# Molecular recognition of an XRE family regulator by a nanobody

A lone tryptophan sits on a helix of the target, an XRE family transcriptional regulator from Bacteroidales. The site around it mixes arginines, glutamates and a lysine with valines, a tyrosine and a phenylalanine.

Target sequence: MEHIGQVIKQELERQERTVVWLARKLSCDRSNIYRIFQKESIDTNLLVRISVILQYDFFAGFSDSIRLQLHQQK

Starting nanobody sequence: QVQLQESGGGLVQPGGSLRLSCAASGFTFSDYDPSWVRQAPEKGLEWVSTIDIYPGYTYYKDSVKGRFTVSRDNAKNTLYLQMNSLKPEDAAQYYCARLSDDDGEGPLAAIDLRGQGTQVTVSS

The structures here are computer-generated, and every binding effect is predicted from them rather than measured. Numbering is sequential along each chain and follows no antibody scheme. Each round mutates the template, the best design so far, and residues belong to the nanobody unless marked as the target's.

## 1. Thr58Asn and Pro107Asn

With Thr58Asn in CDR2 and Pro107Asn in CDR3, the modelled interface deteriorates. In the template, the Thr58 backbone hydrogen-bonds to target Lys9, while Pro107 rests against target loop residues Glu16 and Thr18. Asparagine lacks proline's rigid ring, which may matter, but the variant cannot be placed reliably on the target.

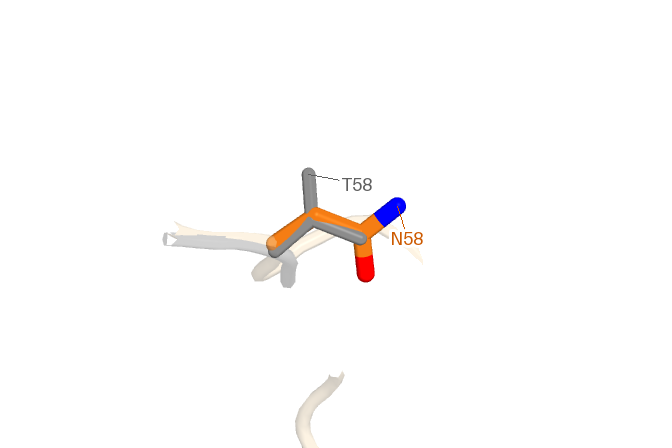
Thr58Asn is shown with no target residue near enough to draw; in close-ups, old side chains are gray, new ones orange and target residues blue. Only one of the repeated predictions is pictured each time, with dashes for its possible hydrogen bonds; some don't hold up in repeat predictions, and the text doesn't count them.

## 2. Asp52Gly, Tyr54Asp, Leu99Glu and Asp101Gly

The modelled interface deteriorates under Asp52Gly, Tyr54Asp, Leu99Glu and Asp101Gly. In CDR2, Asp52 and Tyr54 lie against target Tyr34, the aspartate also hydrogen-bonding to it. In CDR3, Leu99 grazes target Thr18 and the Asp101 backbone bonds to target Arg24. No dependable arrangement emerges, perhaps because the CDR2 mutations strip away the tyrosine's partners.

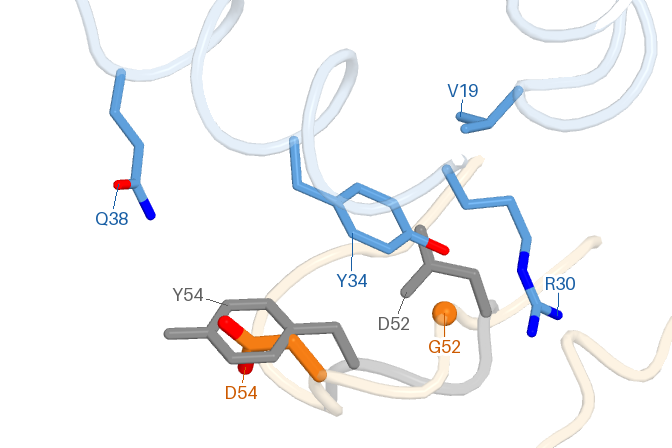
Asp52Gly and Tyr54Asp appear with target Val19, Arg30, Tyr34 and Gln38.

## 3. Asp103Glu and Glu105Tyr

Asp103Glu and Glu105Tyr, both in CDR3, leave the modelled interface about the same. Salt bridges from Asp103 to target Arg24 and from Glu105 to target Arg17 disappear. Glu103 only brushes the target, but Tyr105 lies against target Arg17 and Trp21, so aromatic packing may offset the lost charge pairing. The template is retained.

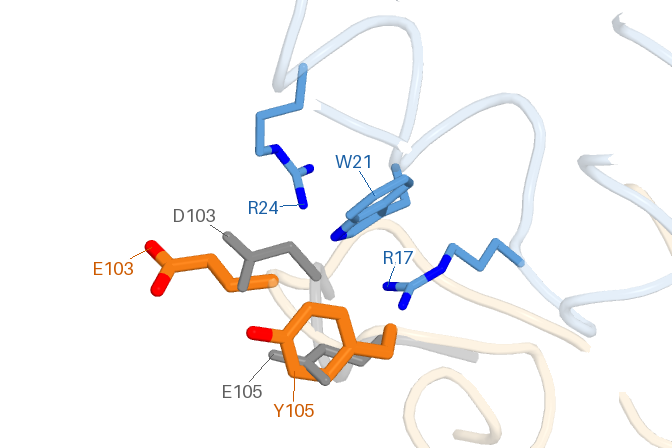
Glu105Tyr and Asp103Glu are drawn beside target Arg17, Trp21 and Arg24.

## 4. Asp33Leu and Pro107Arg

Combining Asp33Leu with Pro107Arg makes the modelled interface deteriorate. Asp33 in CDR1 forms a salt bridge with target Arg30, which leucine cannot keep, and arginine puts a long cation where compact Pro107 meets the target loop. Either could be costly, though the new contacts are uncertain.

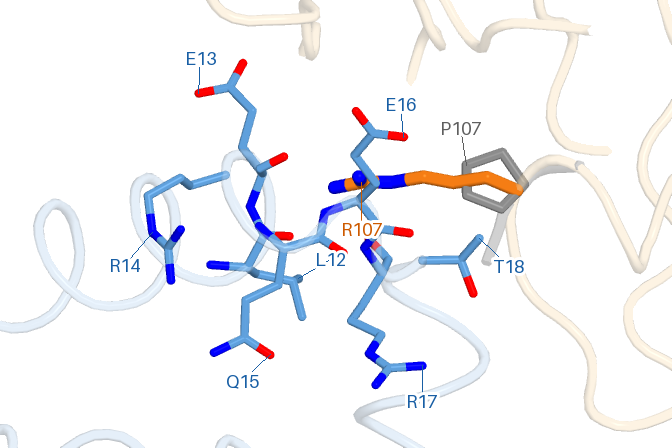
Pro107Arg is overlaid on the template's pose, beside target residues Leu12 to Thr18.

## 5. Tyr59Asp and Leu99His

After Tyr59Asp and Leu99His, the modelled interface deteriorates. Tyr59 in CDR2 nestles among target Lys9, Glu13, Val19 and Phe37, whereas Leu99 hardly reaches the target. The variant's position is unresolved, but a short aspartate would plausibly leave a gap and repel target Glu13.

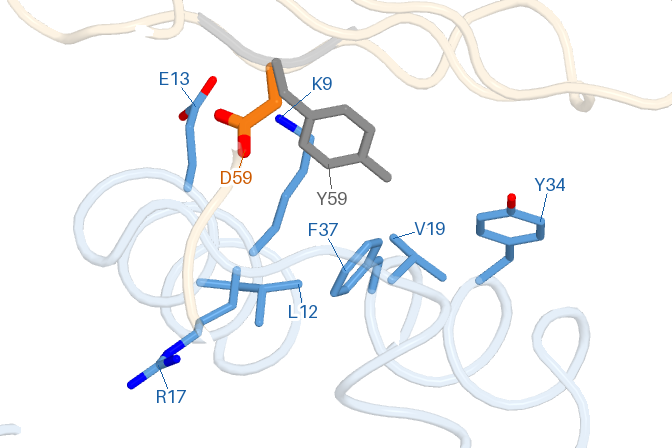
Tyr59Asp is superimposed on the template's pose, among target Lys9, Glu13, Val19 and Phe37.

## 6. Asp33Glu and Tyr59Lys

Asp33Glu and Tyr59Lys together cause the modelled interface to deteriorate, with no trustworthy docked structure. Glutamate preserves the charge that pairs with target Arg30 but lengthens its reach. Lysine could in principle pair with target Glu13, yet a flexible chain is probably a poor substitute for the broad ring of Tyr59.

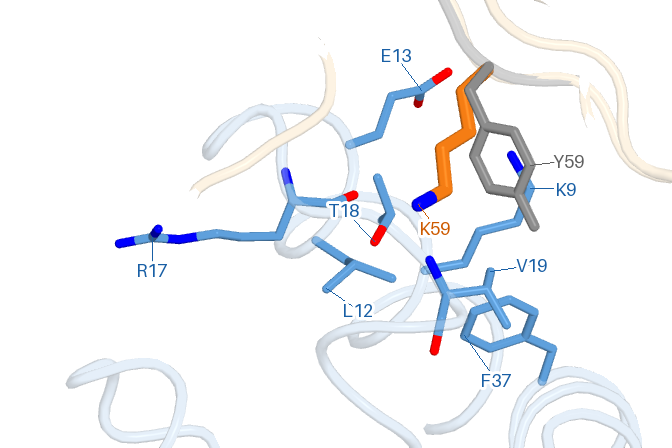
Tyr59Lys, laid onto the template's pose, is seen with target Lys9, Glu13, Val19 and Phe37.

## 7. Tyr57Leu and Glu105Arg

The mutations are Tyr57Leu and Glu105Arg, and the modelled interface deteriorates. Tyr57 in CDR2 contacts target Lys9, Tyr34 and Phe37 and hydrogen-bonds to the backbone of that tyrosine. Leucine offers neither ring nor hydroxyl, while Arg105 reverses the charge facing target Arg17. Without a reliable structure, both remain plausible causes.

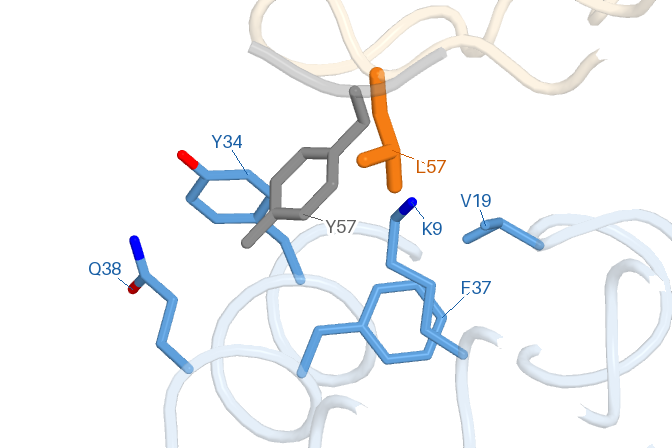
Tyr57Leu is shown with target Lys9, Val19, Tyr34, Phe37 and Gln38.

## 8. Thr58Gln and Pro107Asn

When Thr58Gln accompanies Pro107Asn, the modelled interface deteriorates. The new contacts cannot be established, but glutamine could in principle keep the backbone bond to target Lys9. As in round 1, suspicion falls on losing the proline against target Glu16 and Thr18, although that mutation is not tested alone.

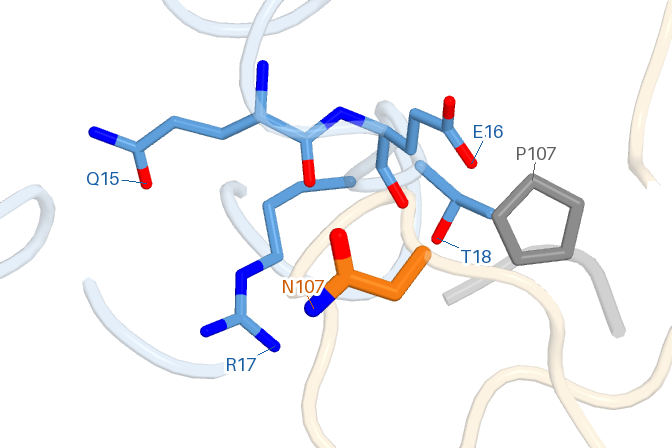
Pro107Asn is placed on the template's pose, next to target Gln15, Glu16, Arg17 and Thr18.

## 9. Asp52Tyr and Tyr59Asn

The modelled interface deteriorates with Asp52Tyr and Tyr59Asn. A bulky ring replaces the small hydrogen-bonding partner of target Tyr34, while a short amide replaces the ring lying on target Lys9, Glu13 and Val19. The geometry is uncertain, but the result suggests that an aromatic group cannot simply be relocated within CDR2.

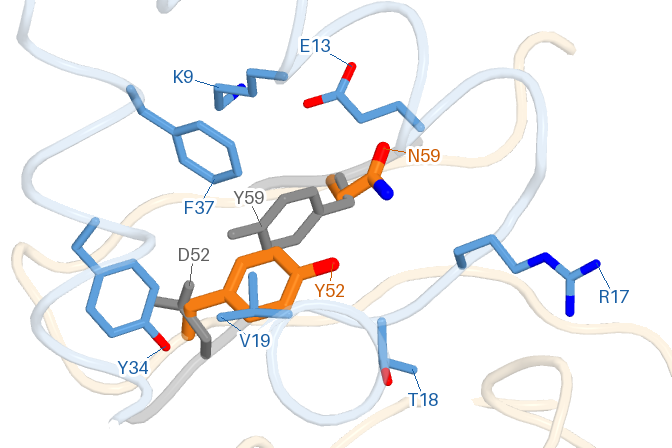
Tyr59Asn and Asp52Tyr appear among target Lys9, Glu13, Val19, Tyr34 and Phe37.

## 10. Asp33Tyr, Tyr59Gln, Asp101Tyr and Asp103Ser

Asp33Tyr, Tyr59Gln, Asp101Tyr and Asp103Ser arrive together, and the modelled interface deteriorates. They remove the carboxylates paired with target Arg30 and Arg24, along with the Tyr59 ring. Poorer charge complementarity and poorer packing may both contribute, though no credible placement is available to check.

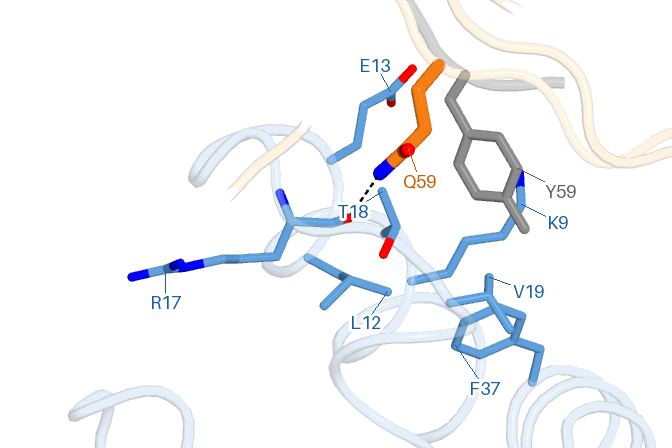
Tyr59Gln is drawn with target Lys9, Glu13, Val19 and Phe37.

## 11. Gly106Glu and Pro107Asp

With the adjacent CDR3 mutations Gly106Glu and Pro107Asp, the modelled interface deteriorates. Gly106 skims target Glu16, Arg17 and Thr18, the same loop that supports Pro107. The variant has no well-defined pose; added acids might repel target Glu16, or replacing glycine and proline might reshape CDR3.

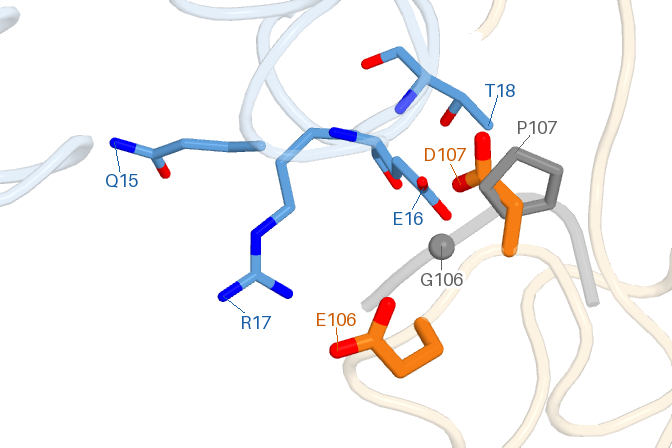
Pro107Asp and Gly106Glu are overlaid on the template's pose, near target Gln15 to Thr18.

## 12. Asp33Tyr, Ile53Asp, Thr58Phe and Glu105Ala

Under Asp33Tyr, Ile53Asp, Thr58Phe and Glu105Ala, the modelled interface deteriorates. The acids that bridge to target Arg30 and Arg17 are gone, as is the nonpolar CDR2 side chain, Ile53, that leans on target Arg30. Phe58 adds bulk where the backbone meets target Lys9. The complex is too uncertain to apportion blame.

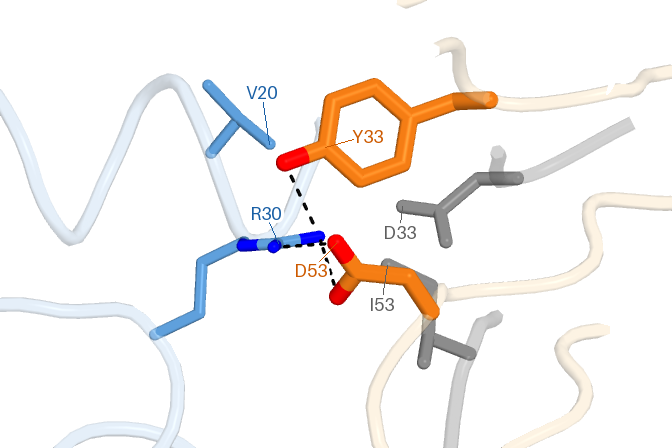
Asp33Tyr and Ile53Asp are shown beside target Val20 and Arg30.

## 13. Asp102Gly and Glu105Phe

Pairing Asp102Gly with Glu105Phe in CDR3 makes the modelled interface deteriorate. Asp102 has only a glancing contact with target Arg24, while Glu105 bridges to target Arg17. The replacements' contacts are unknown. Since round 3 tolerates Tyr105, the cost may lie in a loop loosened by glycine or in phenylalanine's missing hydroxyl.

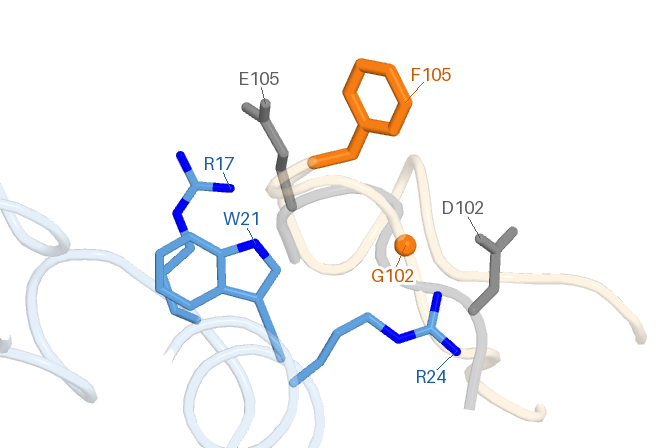
Glu105Phe and Asp102Gly appear with target Arg17, Trp21 and Arg24.

## 14. Asp52Lys and Glu105Trp

The modelled interface deteriorates after Asp52Lys and Glu105Trp. Lysine replaces the short hydrogen-bond acceptor at target Tyr34 with a long donor, and tryptophan exchanges the charge facing target Arg17 for a large ring. Either may fit poorly, but the variant's orientation remains undetermined.

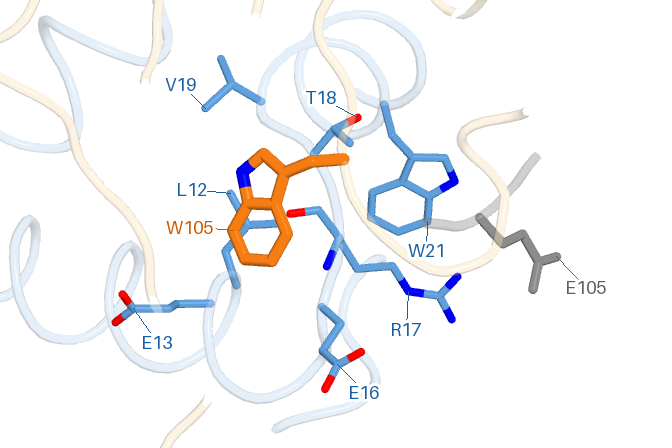
Glu105Trp is superimposed on the template's pose, with target Glu16, Arg17, Thr18 and Trp21.

## 15. Tyr57Phe and Glu105Tyr

With Tyr57Phe and Glu105Tyr, the modelled interface is essentially unchanged. Phe57 gives up the hydrogen bond but still contacts target Lys9, Tyr34 and Phe37, suggesting that the ring matters more than the hydroxyl. Tyr105 keeps the backbone bond to target Arg17 and substitutes packing for the salt bridge. The starting design remains the template.

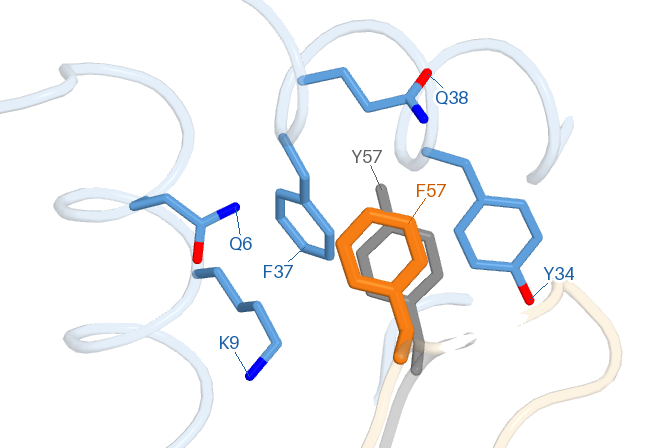
Tyr57Phe is drawn among target Gln6, Lys9, Tyr34, Phe37 and Gln38.

## 16. Pro34Met and Ile53Tyr

The mutations are Pro34Met and Ile53Tyr, and the modelled interface improves. Tyr53 lies against target Arg30 as isoleucine did, and an aromatic face may suit the flat, cationic guanidinium group better. Position 34 in CDR1 has no persistent target contact before or after, so any contribution from methionine is probably indirect.

Elsewhere, Tyr54 leaves target Tyr34, Tyr59 leaves target Phe37, and Glu105 loses its backbone bond to target Arg17, so the contacts alone do not explain the gain. Both mutations enter the template.

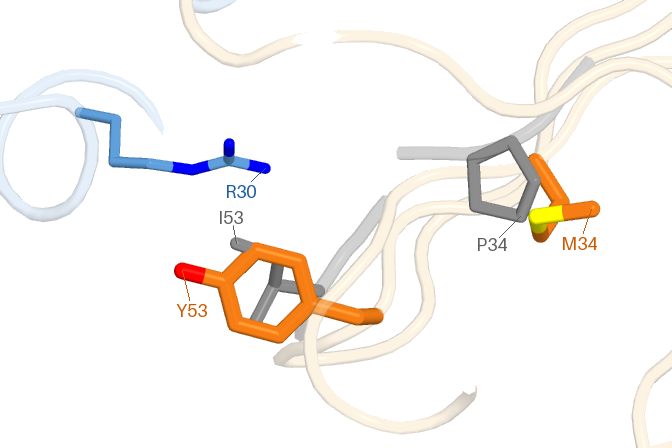
Ile53Tyr and Pro34Met are shown with target Arg30.

## 17. Asp103Glu and Pro107Thr

When Asp103Glu accompanies Pro107Thr, the modelled interface improves. Thr107 keeps proline's contact with target Thr18 and adds hydrogen bonds to the backbone of target Glu16, drawing on an amide hydrogen and a hydroxyl that proline lacks. Glu103 gives up the salt bridge to target Arg24 but rests against both that arginine and target Trp21.

These gains appear to outweigh the loss of other contacts present in the round 16 template: an Asp101 salt bridge to target Arg30 and Glu105 packing against target Trp21. Both mutations are carried forward.

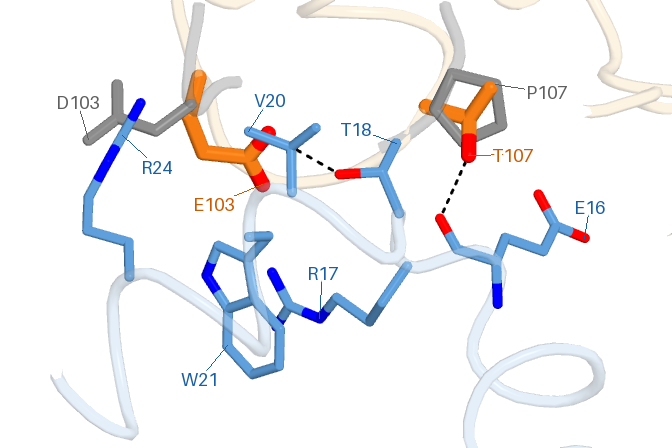
Asp103Glu and Pro107Thr appear beside target Glu16, Thr18, Trp21 and Arg24.

## 18. Tyr53Asp and Thr58Arg

With Tyr53Asp and Thr58Arg, the modelled interface deteriorates sharply. Aspartate removes the ring lying on target Arg30, and arginine brings a positive charge to the position whose backbone bonds to target Lys9. Lost packing and repulsion are reasonable inferences, though no reliable structure supports them. The round 17 template stands.

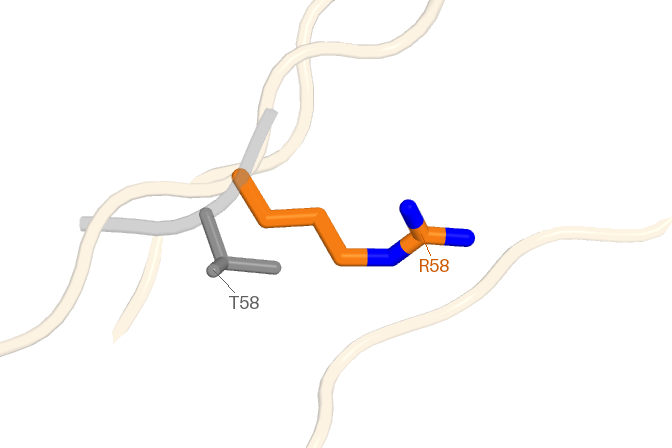
Thr58Arg is shown with no target residue close enough to draw.

## 19. Thr58Glu, Glu103Asp, Gly106Thr and Thr107Pro

The modelled interface improves under Thr58Glu, Glu103Asp, Gly106Thr and Thr107Pro, and this variant becomes the template. Glu58 keeps the backbone bond to target Lys9, whose charge it may complement, although no salt bridge appears. Thr106 only grazes target Glu16 and Thr18. Asp103 regains its bridge to target Arg24 and leaves target Trp21, while Pro107 stays on target Thr18 without threonine's hydrogen bonds.

Nearby, Asp101 again pairs with target Arg30, the Gly104 backbone bonds to target Thr18, and Glu105 settles against target Arg17, though Tyr57 parts from target Lys9. Because the mutations at 103 and 107 undo round 17, the advance over round 16 points to Glu58, Thr106 or both, perhaps through a better-seated CDR3.

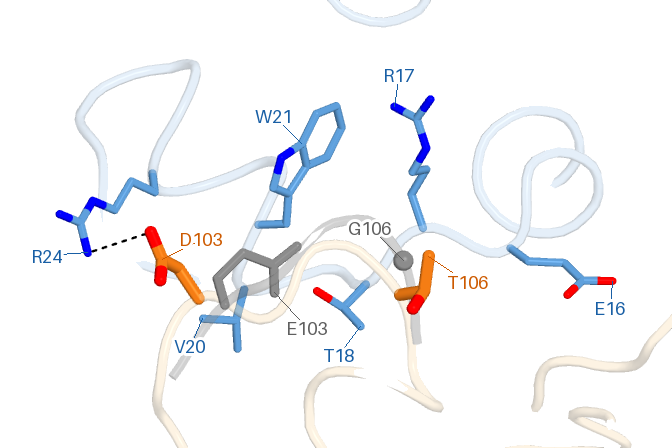
Glu103Asp and Gly106Thr are drawn with target Glu16, Arg17, Thr18, Trp21 and Arg24.

## What the target asks of a binder

The best design is that of round 19, which differs from the start by Pro34Met, Ile53Tyr, Thr58Glu and Gly106Thr. Its modelled interface is greatly improved over the start and is predicted with confidence.

Final sequence: QVQLQESGGGLVQPGGSLRLSCAASGFTFSDYDMSWVRQAPEKGLEWVSTIDYYPGYEYYKDSVKGRFTVSRDNAKNTLYLQMNSLKPEDAAQYYCARLSDDDGETPLAAIDLRGQGTQVTVSS

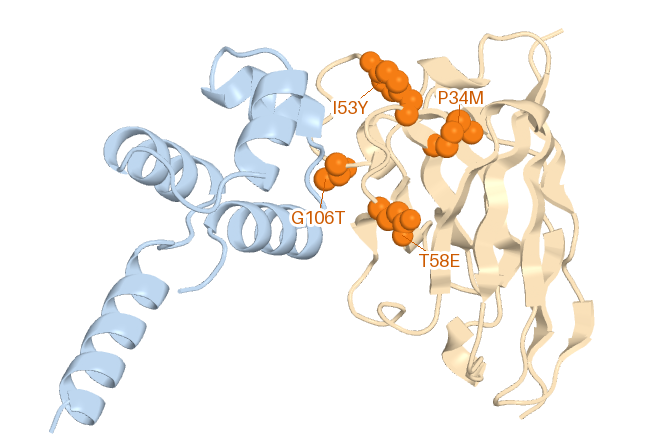
The whole final complex shows the target in pale blue and the nanobody in pale orange, with side chains that differ from the start as orange spheres.

The predictions favor acids opposite the target's arginines: Asp33 and Asp101 at target Arg30, Asp103 at target Arg24, and Glu105 at target Arg17. Framework Lys61 and Lys65, never varied, pair in turn with target Glu16 and Glu13.

They also favor an aromatic CDR2, with Tyr53 on target Arg30, tyrosine or phenylalanine at 57 on target Tyr34 and Phe37, and Tyr59 across target Lys9, Glu13 and Val19. Among these rings, small Asp52 hydrogen-bonds to target Tyr34, and Glu58 meets target Lys9 through its backbone. CDR3 has some latitude, accommodating glutamate at 103, tyrosine at 105, and proline or threonine at 107 in the combinations examined.

The predictions disfavor variants that remove the ring at 57 or 59, replace Asp33 or Asp52, put aspartate at 53 or arginine at 58 or 105, or place asparagine, aspartate or arginine at 107. Every round changes more than one residue, so these preferences are inferred from combinations, and whether any of the designs really binds is unknown.